# A minibinder against a Planococcaceae HAD-IB family hydrolase

The target is a HAD-IB family hydrolase from Planococcaceae.

Target sequence: MTQRMKKVALFDFDRTFYKYDTFSLLQKHVKADPTFGDQYAQFMNPTILPFAQYKLGLMKGERVRAIAMQNFLKALDGGTEEEVREFFSTIRETIEKDVHPKLEKQLMKHKREGFHTVLVSGAYVPFLEEVVKRYPFDTIIGTNIPFKNGTVDSSIPLAHLQADRKVDAVLQTFRHESIDWENSFAYSDRYSDLPMLSLVGHPVAVNAERSLKQYAKKNRWKRMK

Starting binder sequence: MDVSPQANLPPKMLFQLYKVLASFIDSDVPVDGLMFLKDGVYQLYKAKGEKSEEAKENAKLHKEKMAQLRAKKKRLEAAKAASQ

Folding the sequences together gives this model.
């Protein structure tokens, strides 16, 4: 029997499939949320000083993001999986309005052509699952929210899926499969995703930041606006 | 929330940190947390013992910014009471 090799299409979310950054949406929406809004201060208070340090150049952006991501769980603390997913679902319409039209087209095209479609993001998995429900992503790779006995436990450290760990997460997810990487696609806006973009034969730079745009030009990668 | 780890910063850096915190007055940052941090960082700055015209101006700025935050707190408390 001939073994069929699978083709994958990897999509970054923030500033790629979705036009904007989603963590700012999470902050805005949780503050106003009838279930979790009273806990907004539990998230924000320990995050104020790190963010001020970042603005002064005393802390790196990726470190302050990791701190903020961990502290955000404090706003959800004690929430059931159902309550947390209901909160995330309130953001779905806002996200759907500003999905990148060309990336939505590419996703649908890849799905029709038999690609395994993958969303790869540092954002929380339950959040991604709720807000992209209408889109045909076969696999979602992101940051897991620690639930203990069915409720959020903010004391459990996040294994935040940062850009340099994305390629390892993709390879681990498909470790038991034969993947045709040469004919696979990946979409991202940022240079820190270069390892994931370099994994495939068809990398695409989407509204790329300057350093990725320069790299894509030099290496004759496709670019999209 | 603990500002004491910042005690080793130079006086100029402590006041730069204070000014960044002051810039959050018009943001969604919780007022009580911001008041605590701003006052705490200012007290660390003051403890460095700077004796200059700049230190006098910084003391004036602190007084003004704390008054702004107290006024914001009163407005938010009034708005909550009206919604009950």
């Amino acid at each position: 029997m001939t073994q069929r090799m699978k083709k994958v299409a990897l999509f970054d979310f923030d500033r790629t499939f979705y036009k904007y950054d989603t963590f700012s949406l999470l902050q805005k929406h949780v503050k106003a949320d009838p279930t979790f809004g009273d806990q907004y201060a539990q998230f924000m208070n320990p995050t104020i000083l790190p963010f001020a340090q970042y603005k002064l150049g005393l802390m790196k952006g990726e470190r302050v993001r990791a701190i903020a991501m961990q502290n955000f769980l404090k706003a959800l603390d004690g929430g059931t999986e159902e309550e947390v997913r209901e909160f995330f679902s309130t953001i779905r319409e806002t996200i759907e309005k500003d999905v990148h039209p060309k990336l939505e087209k590419q996703l649908m095209k890849h799905k029709r052509e038999g690609f395994h479609t993958v969303l790869v993001s540092g954002a929380y998995v339950p959040f991604l699952e709720e807000v992209v429900k209408r889109y045909p992503f076969d696999t979602i790779i992101g940051t897991n929210i620690p639930f203990k006995n069915g409720t959020v436990d903010s004391s459990i450290p996040l294994a935040h899926l940062q850009a340099d760990r994305k390629v390892d997460a993709v390879l681990q997810t498909f470790r038991h499969e034969s993947i045709d990487w040469e004919n696979s696609f990946a979409y991202s806006d940022r240079y820190s995703d270069l390892p994931m973009l370099s994994l495939v034969g068809h990398p695409v730079a989407v509204n790329a930041e300057r350093s990725l745009k320069q790299y894509a030009k030099k290496n004759r990668w496709k670019r999209m606006k | 929330m603990d500002v004491s780890p910042q005690a080793n910063l130079p006086p100029k850096m402590l006041f730069q940190l204070y000014k960044v915190l002051a810039s959050f007055i018009d943001s969604d940052v919780p007022v009580d947390g911001l008041m605590f941090l701003k006052d705490g960082v200012y007290q660390l700055y003051k403890a460095k013992g700077e004796k200059s015209e700049e230190a006098k101006e910084n003391a004036k700025l602190h007084k003004e910014k704390m008054a702004q935050l107290r006024a914001k707190k009163k407005r938010l408390e009034a708005a909550k009471a009206a919604s009950q």

Every structure and every effect on binding described here is a computer prediction, not a measurement.

## The binder's first helix

Trial 1 makes the edit Leu17→Ile in the binder's first helix, where leucine rests against target Leu49, Ala52 and Leu56. If this edit is applied, binding is predicted to go down. Isoleucine keeps target Leu56 and reaches Leu58, but lets go of Leu49 and Ala52. The two side chains are the same size, so shape is the likely cause: branching closer to the backbone seems to suit this patch less well. The starting design remains the parent, the best design so far, on which each new edit is made.

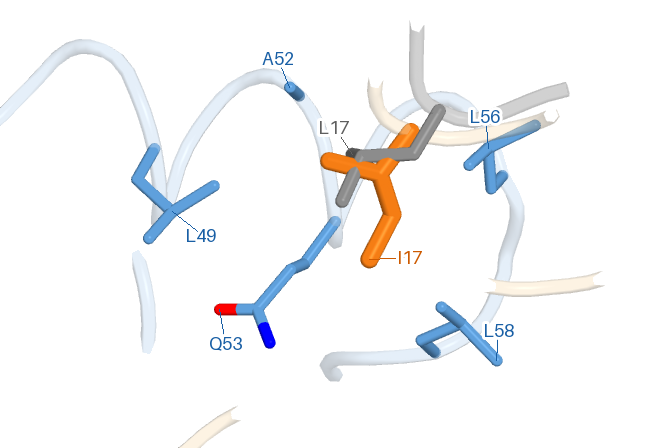
Leu17→Ile near target Leu49, Ala52, Leu56 and Leu58, with the old side chain gray, the new one orange and the target's residues blue. These views use one predicted model apiece and draw its polar contacts as dashes; the text counts only contacts that most of the models share.

Trial 2 combines Val20→Tyr with Leu37→Ala. Val20 lies on target Ala52, Lys55 and Leu56, while Leu37, in the binder's second helix, meets target Ile48. Following these edits, the modelled complex shows impaired binding. Tyrosine keeps valine's partners, and alanine touches target Leu49 in place of Ile48. Binder Gln6 and Leu17 now press on target Gln53, but Gln16 loses target Leu56 and Phe24 loses target Ala52. A bulky ring and a shortened side chain could each shift the fit, and the pair is dropped.

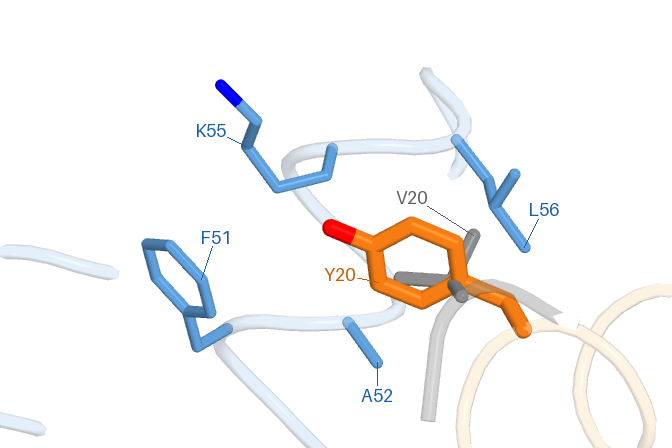
Val20→Tyr beside target Phe51, Ala52, Lys55 and Leu56.

## The second helix and the loop before it

Trial 3 pairs Gly33→Lys with Leu34→Met in the second helix. Gly33 only grazes target Asn45 and Ile48, and Leu34 just brushes Ile48. Introducing both is predicted to lower binding sharply, and no reliable bound arrangement emerges. Glycine may leave room for a close approach that a long, charged lysine would block, although the methionine could also contribute.

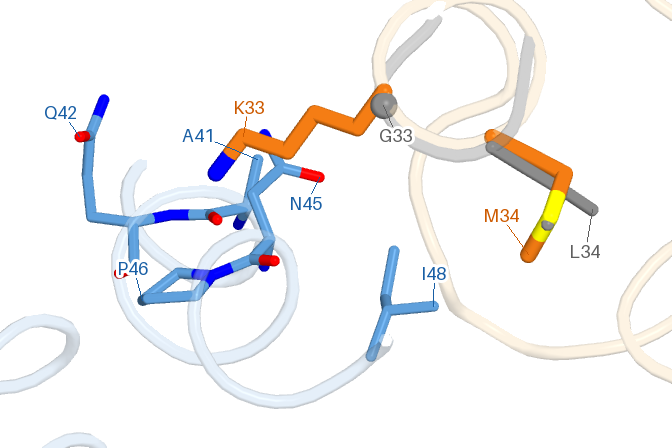
Gly33→Lys and Leu34→Met, with the variant laid onto the parent's pose near target Asn45 and Ile48.

Trial 4 brings Asp28→Ser and Val29→Glu to the loop between the first two helices. Asp28 forms a salt bridge with target Lys31, and Val29 leans on target Ile48. If these edits are introduced, the computed verdict for binding is severe impairment. The binder's position on the target becomes uncertain. Serine cannot supply the charge for the salt bridge, and glutamate brings a charge to a nonpolar contact, so either could be responsible.

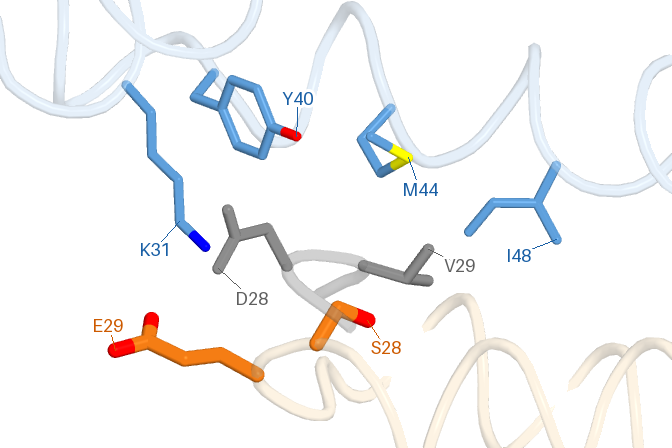
Asp28→Ser and Val29→Glu with target Lys31, Tyr40, Met44 and Ile48.

## The N-terminal segment and the interhelical loop

Trial 5 makes Asp2→Glu and Gln6→Met near the binder's N terminus. Asp2 skims target Leu49, while Gln6 lies against Leu49 and hydrogen-bonds to target Gln53. Carrying both edits, the binder is predicted to bind about as well as the parent. Glutamate stays at the fringe of Leu49, and methionine rests on Gln53, giving up both the hydrogen bond and the Leu49 contact. That hydrogen bond therefore appears dispensable, perhaps because water competes for it. The parent is retained.

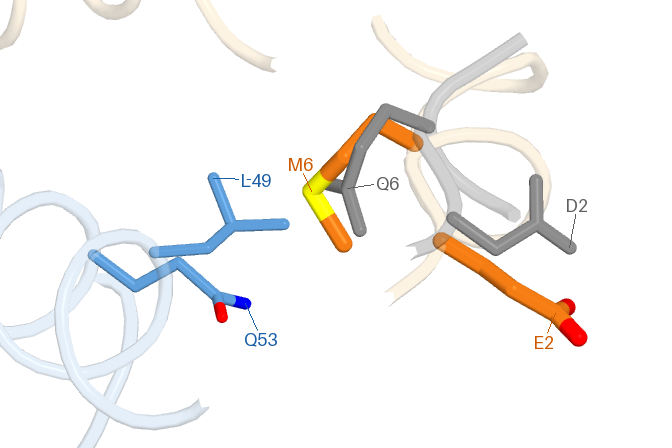
Gln6→Met and Asp2→Glu near target Leu49 and Gln53.

Trial 6 joins Gln6→Phe to Asp28→Leu, replacing the glutamine that contacts target Leu49 and Gln53 and the aspartate that pairs with target Lys31. If these edits are applied, binding is expected to go down steeply. No dependable pose is found. Leucine cannot balance the lysine's charge, and a rigid ring may fit position 6 poorly, but the trial does not separate these effects.

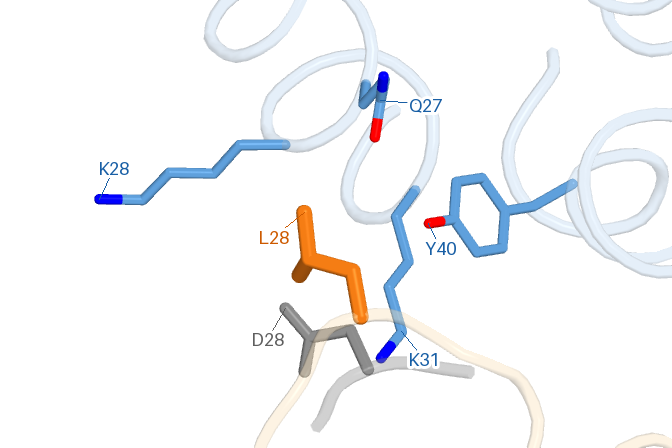
Asp28→Leu with target Gln27, Lys28, Lys31 and Tyr40.

Trial 7 tests Pro30→Phe alone. This loop proline nestles among target Tyr40, Ala41, Met44 and Asn45. Following the edit, the modelled complex shows greatly impaired binding, with no well-defined placement of the binder. Proline is compact and restricts its own backbone, so phenylalanine probably both crowds the site and loosens the loop.

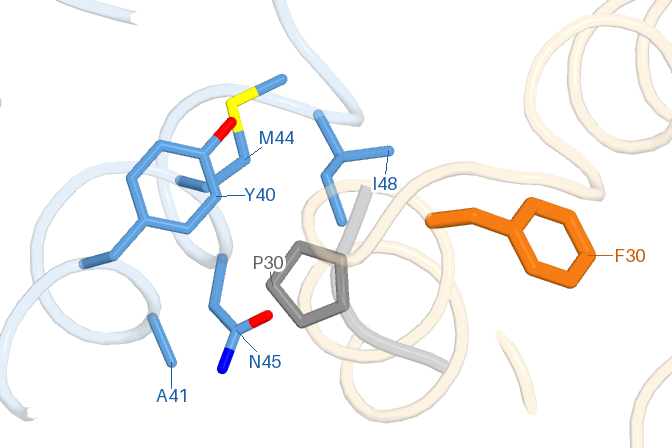
Pro30→Phe, with the variant laid onto the parent's pose among target Tyr40, Ala41, Met44 and Asn45.

Trial 8 combines Gln6→Met with Glu57→Gln. Gln6 touches target Leu49 and hydrogen-bonds to Gln53, whereas Glu57, in the binder's third helix, makes no lasting contact with the target. Introducing the pair is predicted to raise binding. Methionine again rests on target Gln53, Gln57 stays clear of the target, and binder Val29 picks up target Met44. Since the same methionine brings no gain alongside Asp2→Glu, removing the charge at position 57 may help indirectly, but neither edit is tested alone. Both are carried forward in the new parent.

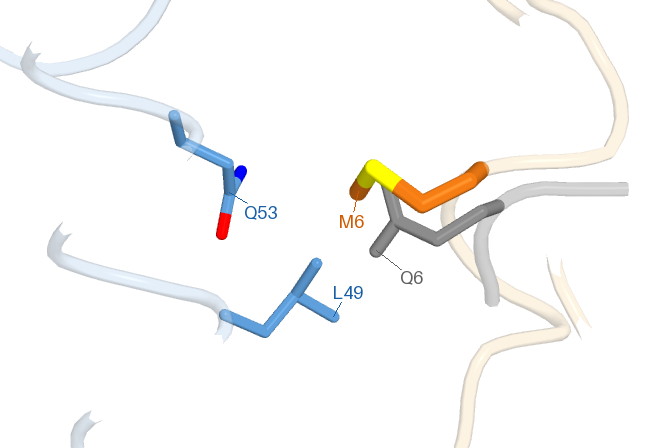
Gln6→Met beside target Leu49 and Gln53.

Trial 9 makes Pro30→Glu, at a proline that in this parent touches target Ala41, Met44 and Asn45. If this edit is introduced, the predicted verdict for binding is severe impairment. The binder has no convincing docked position. An aromatic and an acidic replacement both fare badly, which suggests that proline's small ring and constrained backbone are what this site accommodates.

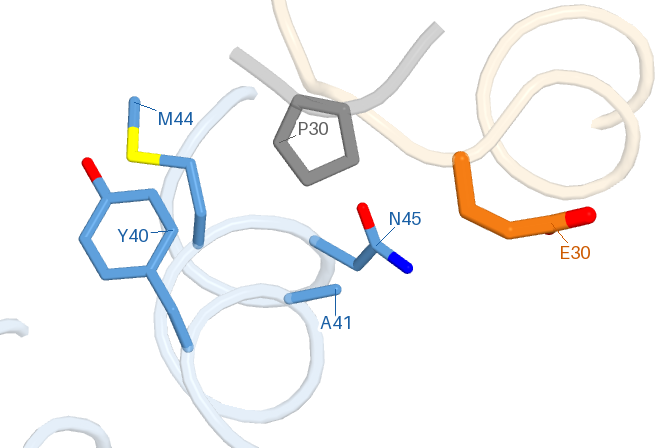
Pro30→Glu with target Tyr40, Ala41, Met44 and Asn45.

## Side chains along the two helices

Trial 10 pairs Val20→Phe with Leu34→Ile. Val20 sits against target Ala52, Lys55 and Leu56, and Leu34 lies at the edge of target Ile48. Carrying these edits, the binder is predicted to be much weaker than the parent, and its pose cannot be assigned with confidence. The ring may be too large for valine's place, while isoleucine, which favors helices less than leucine does, could disturb the second helix.

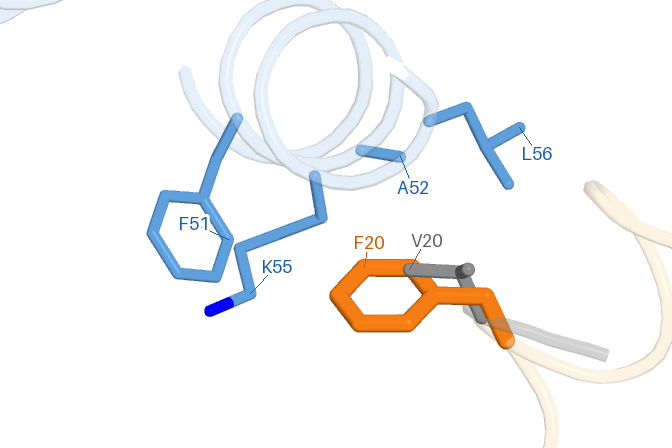
Val20→Phe against target Phe51, Ala52, Lys55 and Leu56.

Trial 11 makes the single edit Leu37→Tyr, where the binder's leucine meets target Ile48. If it is applied, computed binding goes down markedly. No trustworthy complex is obtained. Leucine offers a moderately sized nonpolar surface to Ile48, and a longer, rigid ring with a polar tip probably cannot fit the same space.

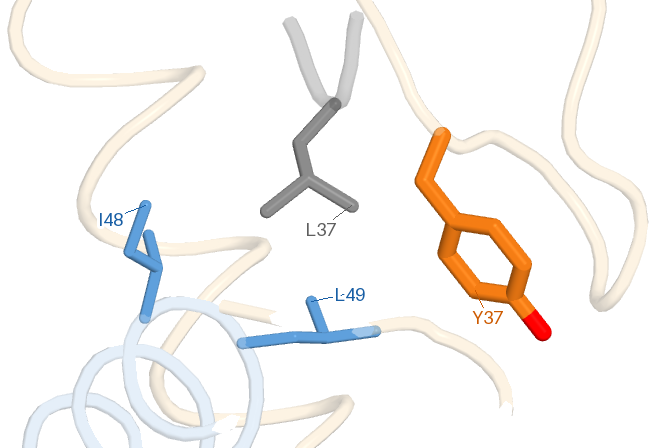
Leu37→Tyr, with the variant laid onto the parent's pose beside target Ile48 and Leu49.

Trial 12 tests Lys38→Leu, at a second-helix position with no persistent target contact. Following this edit, the modelled complex shows improved binding. Leu38 does not engage the target either, but its neighbor Leu37 gains target Leu49, while binder Val29 loses target Met44. The contacts do not fully explain the gain; leucine may steady the helix or its packing within the binder. The edit joins Met6 and Gln57 in the new parent.

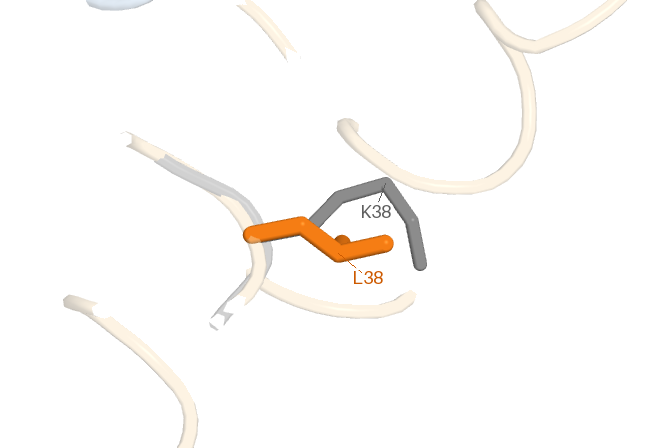
Lys38→Leu, with no target residue close enough to be drawn.

## The rim of the interface

Trial 13 makes Asp28→Ile, at the binder's salt bridge to target Lys31. Introducing this edit is predicted to lower binding. Isoleucine still touches Lys31 and adds target Tyr40, but it cannot form an ion pair, and the added nonpolar contact apparently does not make up for that. This reading also fits the losses in the paired trials that place serine or leucine here. Aspartate stays.

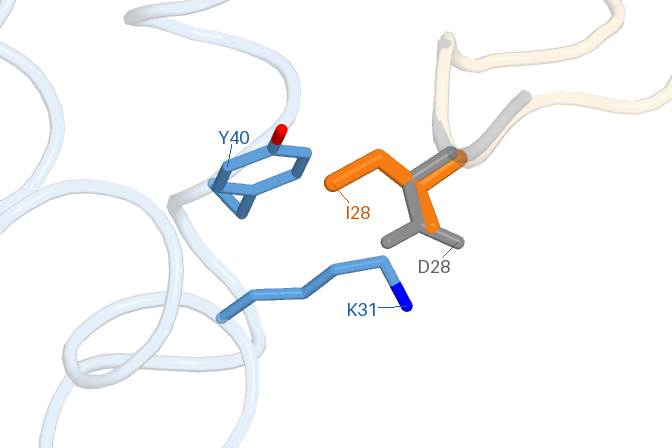
Asp28→Ile beside target Lys31 and Tyr40.

Trial 14 combines Met6→Val with Leu34→Tyr. Met6 rests on target Gln53, and Leu34 makes only glancing contact with target Ile48. If both are introduced, the computed verdict for binding is a large impairment. Valine touches target Leu49 and Gln53, while tyrosine finds no stable partner on the target. Binder Leu17 gains target Gln53, and Pro30 slips off target Asn45. The tyrosine may unsettle the nearby loop, though the valine cannot be cleared of a part in the loss.

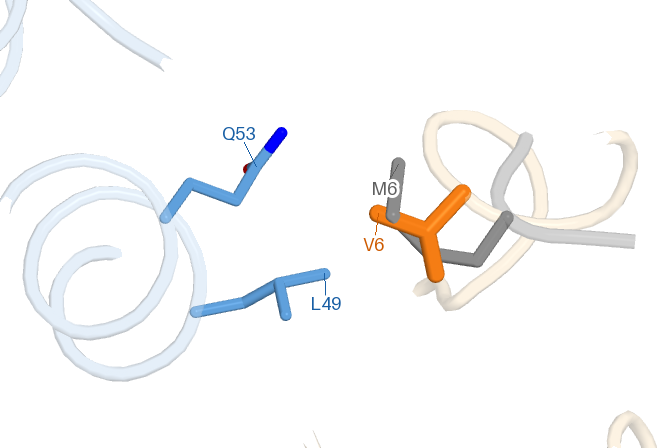
Met6→Val near target Leu49 and Gln53.

## Around target Ala52 and beyond the contact surface

Trial 15 makes Leu21→Arg, where the binder's leucine covers target Ala52. Carrying this edit, the binder is expected to be far weaker than the parent. It adopts a different pose, in which arginine hydrogen-bonds to the backbone of target Ser198 and Val200 and lies against Ser198 and Leu199. The original nonpolar patch probably cannot accommodate a buried charge, and the new hydrogen bonds elsewhere are no sign of a better design.

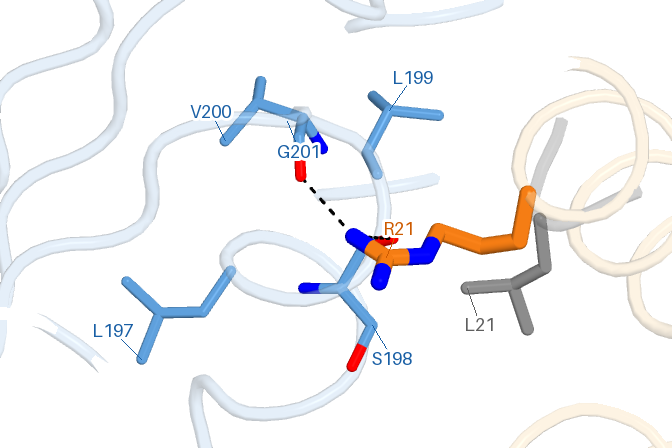
Leu21→Arg, with the parent laid onto the new pose near target Ser198, Leu199 and Val200.

Trial 16 tests Val20→Tyr on its own, replacing the valine that contacts target Ala52, Lys55 and Leu56. If this edit is applied, predicted binding goes down sharply. The binder no longer settles into a clear pose. Every variant with a ring here fares worse than its parent, so excess bulk is the likely problem. The milder loss in trial 2 comes with a different parent and with Leu37→Ala, either of which might help the tyrosine fit.

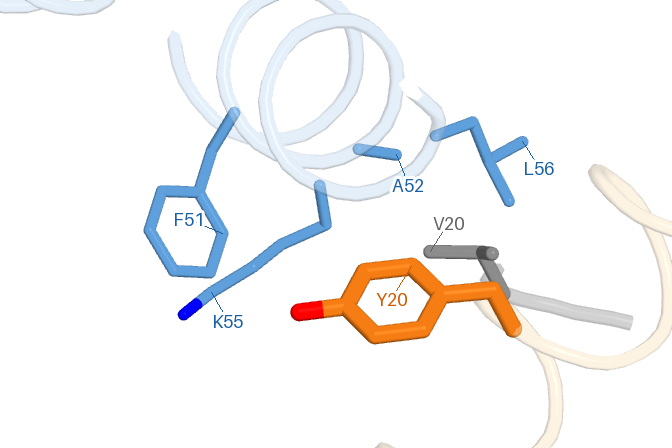
Val20→Tyr with target Phe51, Ala52, Lys55 and Leu56.

Trial 17 pairs Asp26→Pro in the binder's loop with Phe36→Gln in its second helix. Neither original residue has a consistent contact with the target. Following these edits, the modelled complex shows essentially unchanged binding. The new side chains also stay off the target, which probably explains why such large chemical changes are tolerated together. Neither is carried forward.

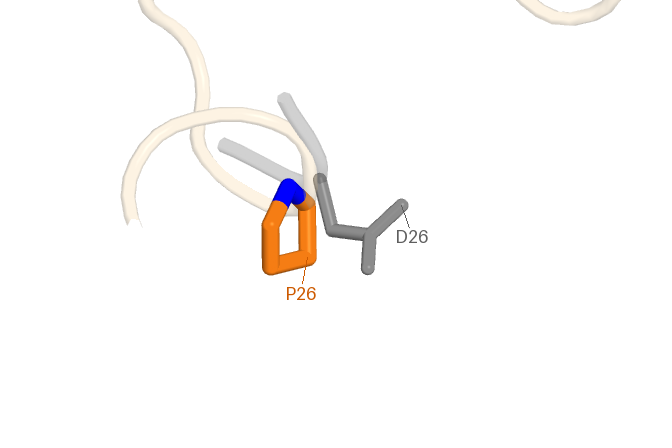
Asp26→Pro, with no target residue close enough to be drawn.

## The interface as a whole

The best design is the one from trial 12, carrying Gln6→Met, Lys38→Leu and Glu57→Gln. It is predicted to bind far better than the starting design, and its interface is modelled with confidence.

Final binder sequence: MDVSPMANLPPKMLFQLYKVLASFIDSDVPVDGLMFLLDGVYQLYKAKGEKSEEAKQNAKLHKEKMAQLRAKKKRLEAAKAASQ

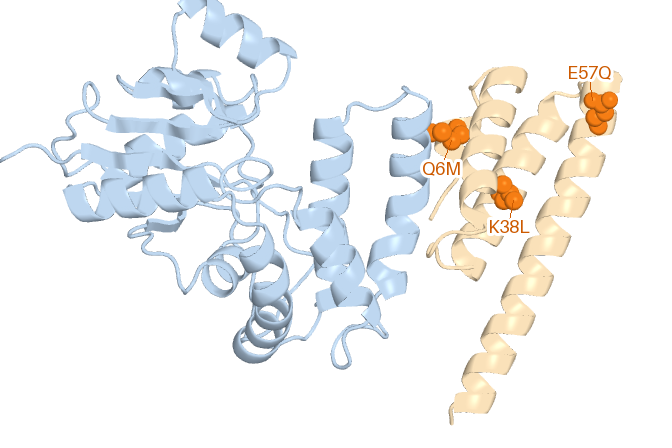
The whole final complex, with the target pale blue, the binder pale orange and the side chains that differ from the start shown as orange spheres.

The predictions favor a closely fitted nonpolar face against target Ile48, Leu49, Ala52 and Leu56. On the binder, that means leucine at 17, a compact valine at 20, and uncharged, aliphatic leucines at 21 and 37. Binder Phe24 lies on target Ile48, Phe51, Ala52 and Lys55, with Met1, Met13 and Gln16 extending the contact to target Asn45, Leu58 and Leu56 respectively, although no trial tests alternatives to these residues.

In the binder's loop, the predictions favor an acidic Asp28 opposite target Lys31 and Pro30 against target Tyr40, Ala41, Met44 and Asn45. Val29, Gly33 and Leu34 are prudent to keep, though the evidence for them comes only from paired edits. Position 6 accepts methionine in place of a hydrogen-bonding glutamine, and Leu38 and Gln57 belong to the favored design without directly engaging the target.

The changes to avoid, on these predictions, are aromatic rings at binder positions 20, 30 and 37, arginine at 21 or glutamate at 30, isoleucine at 17, and loss of the negative charge at 28.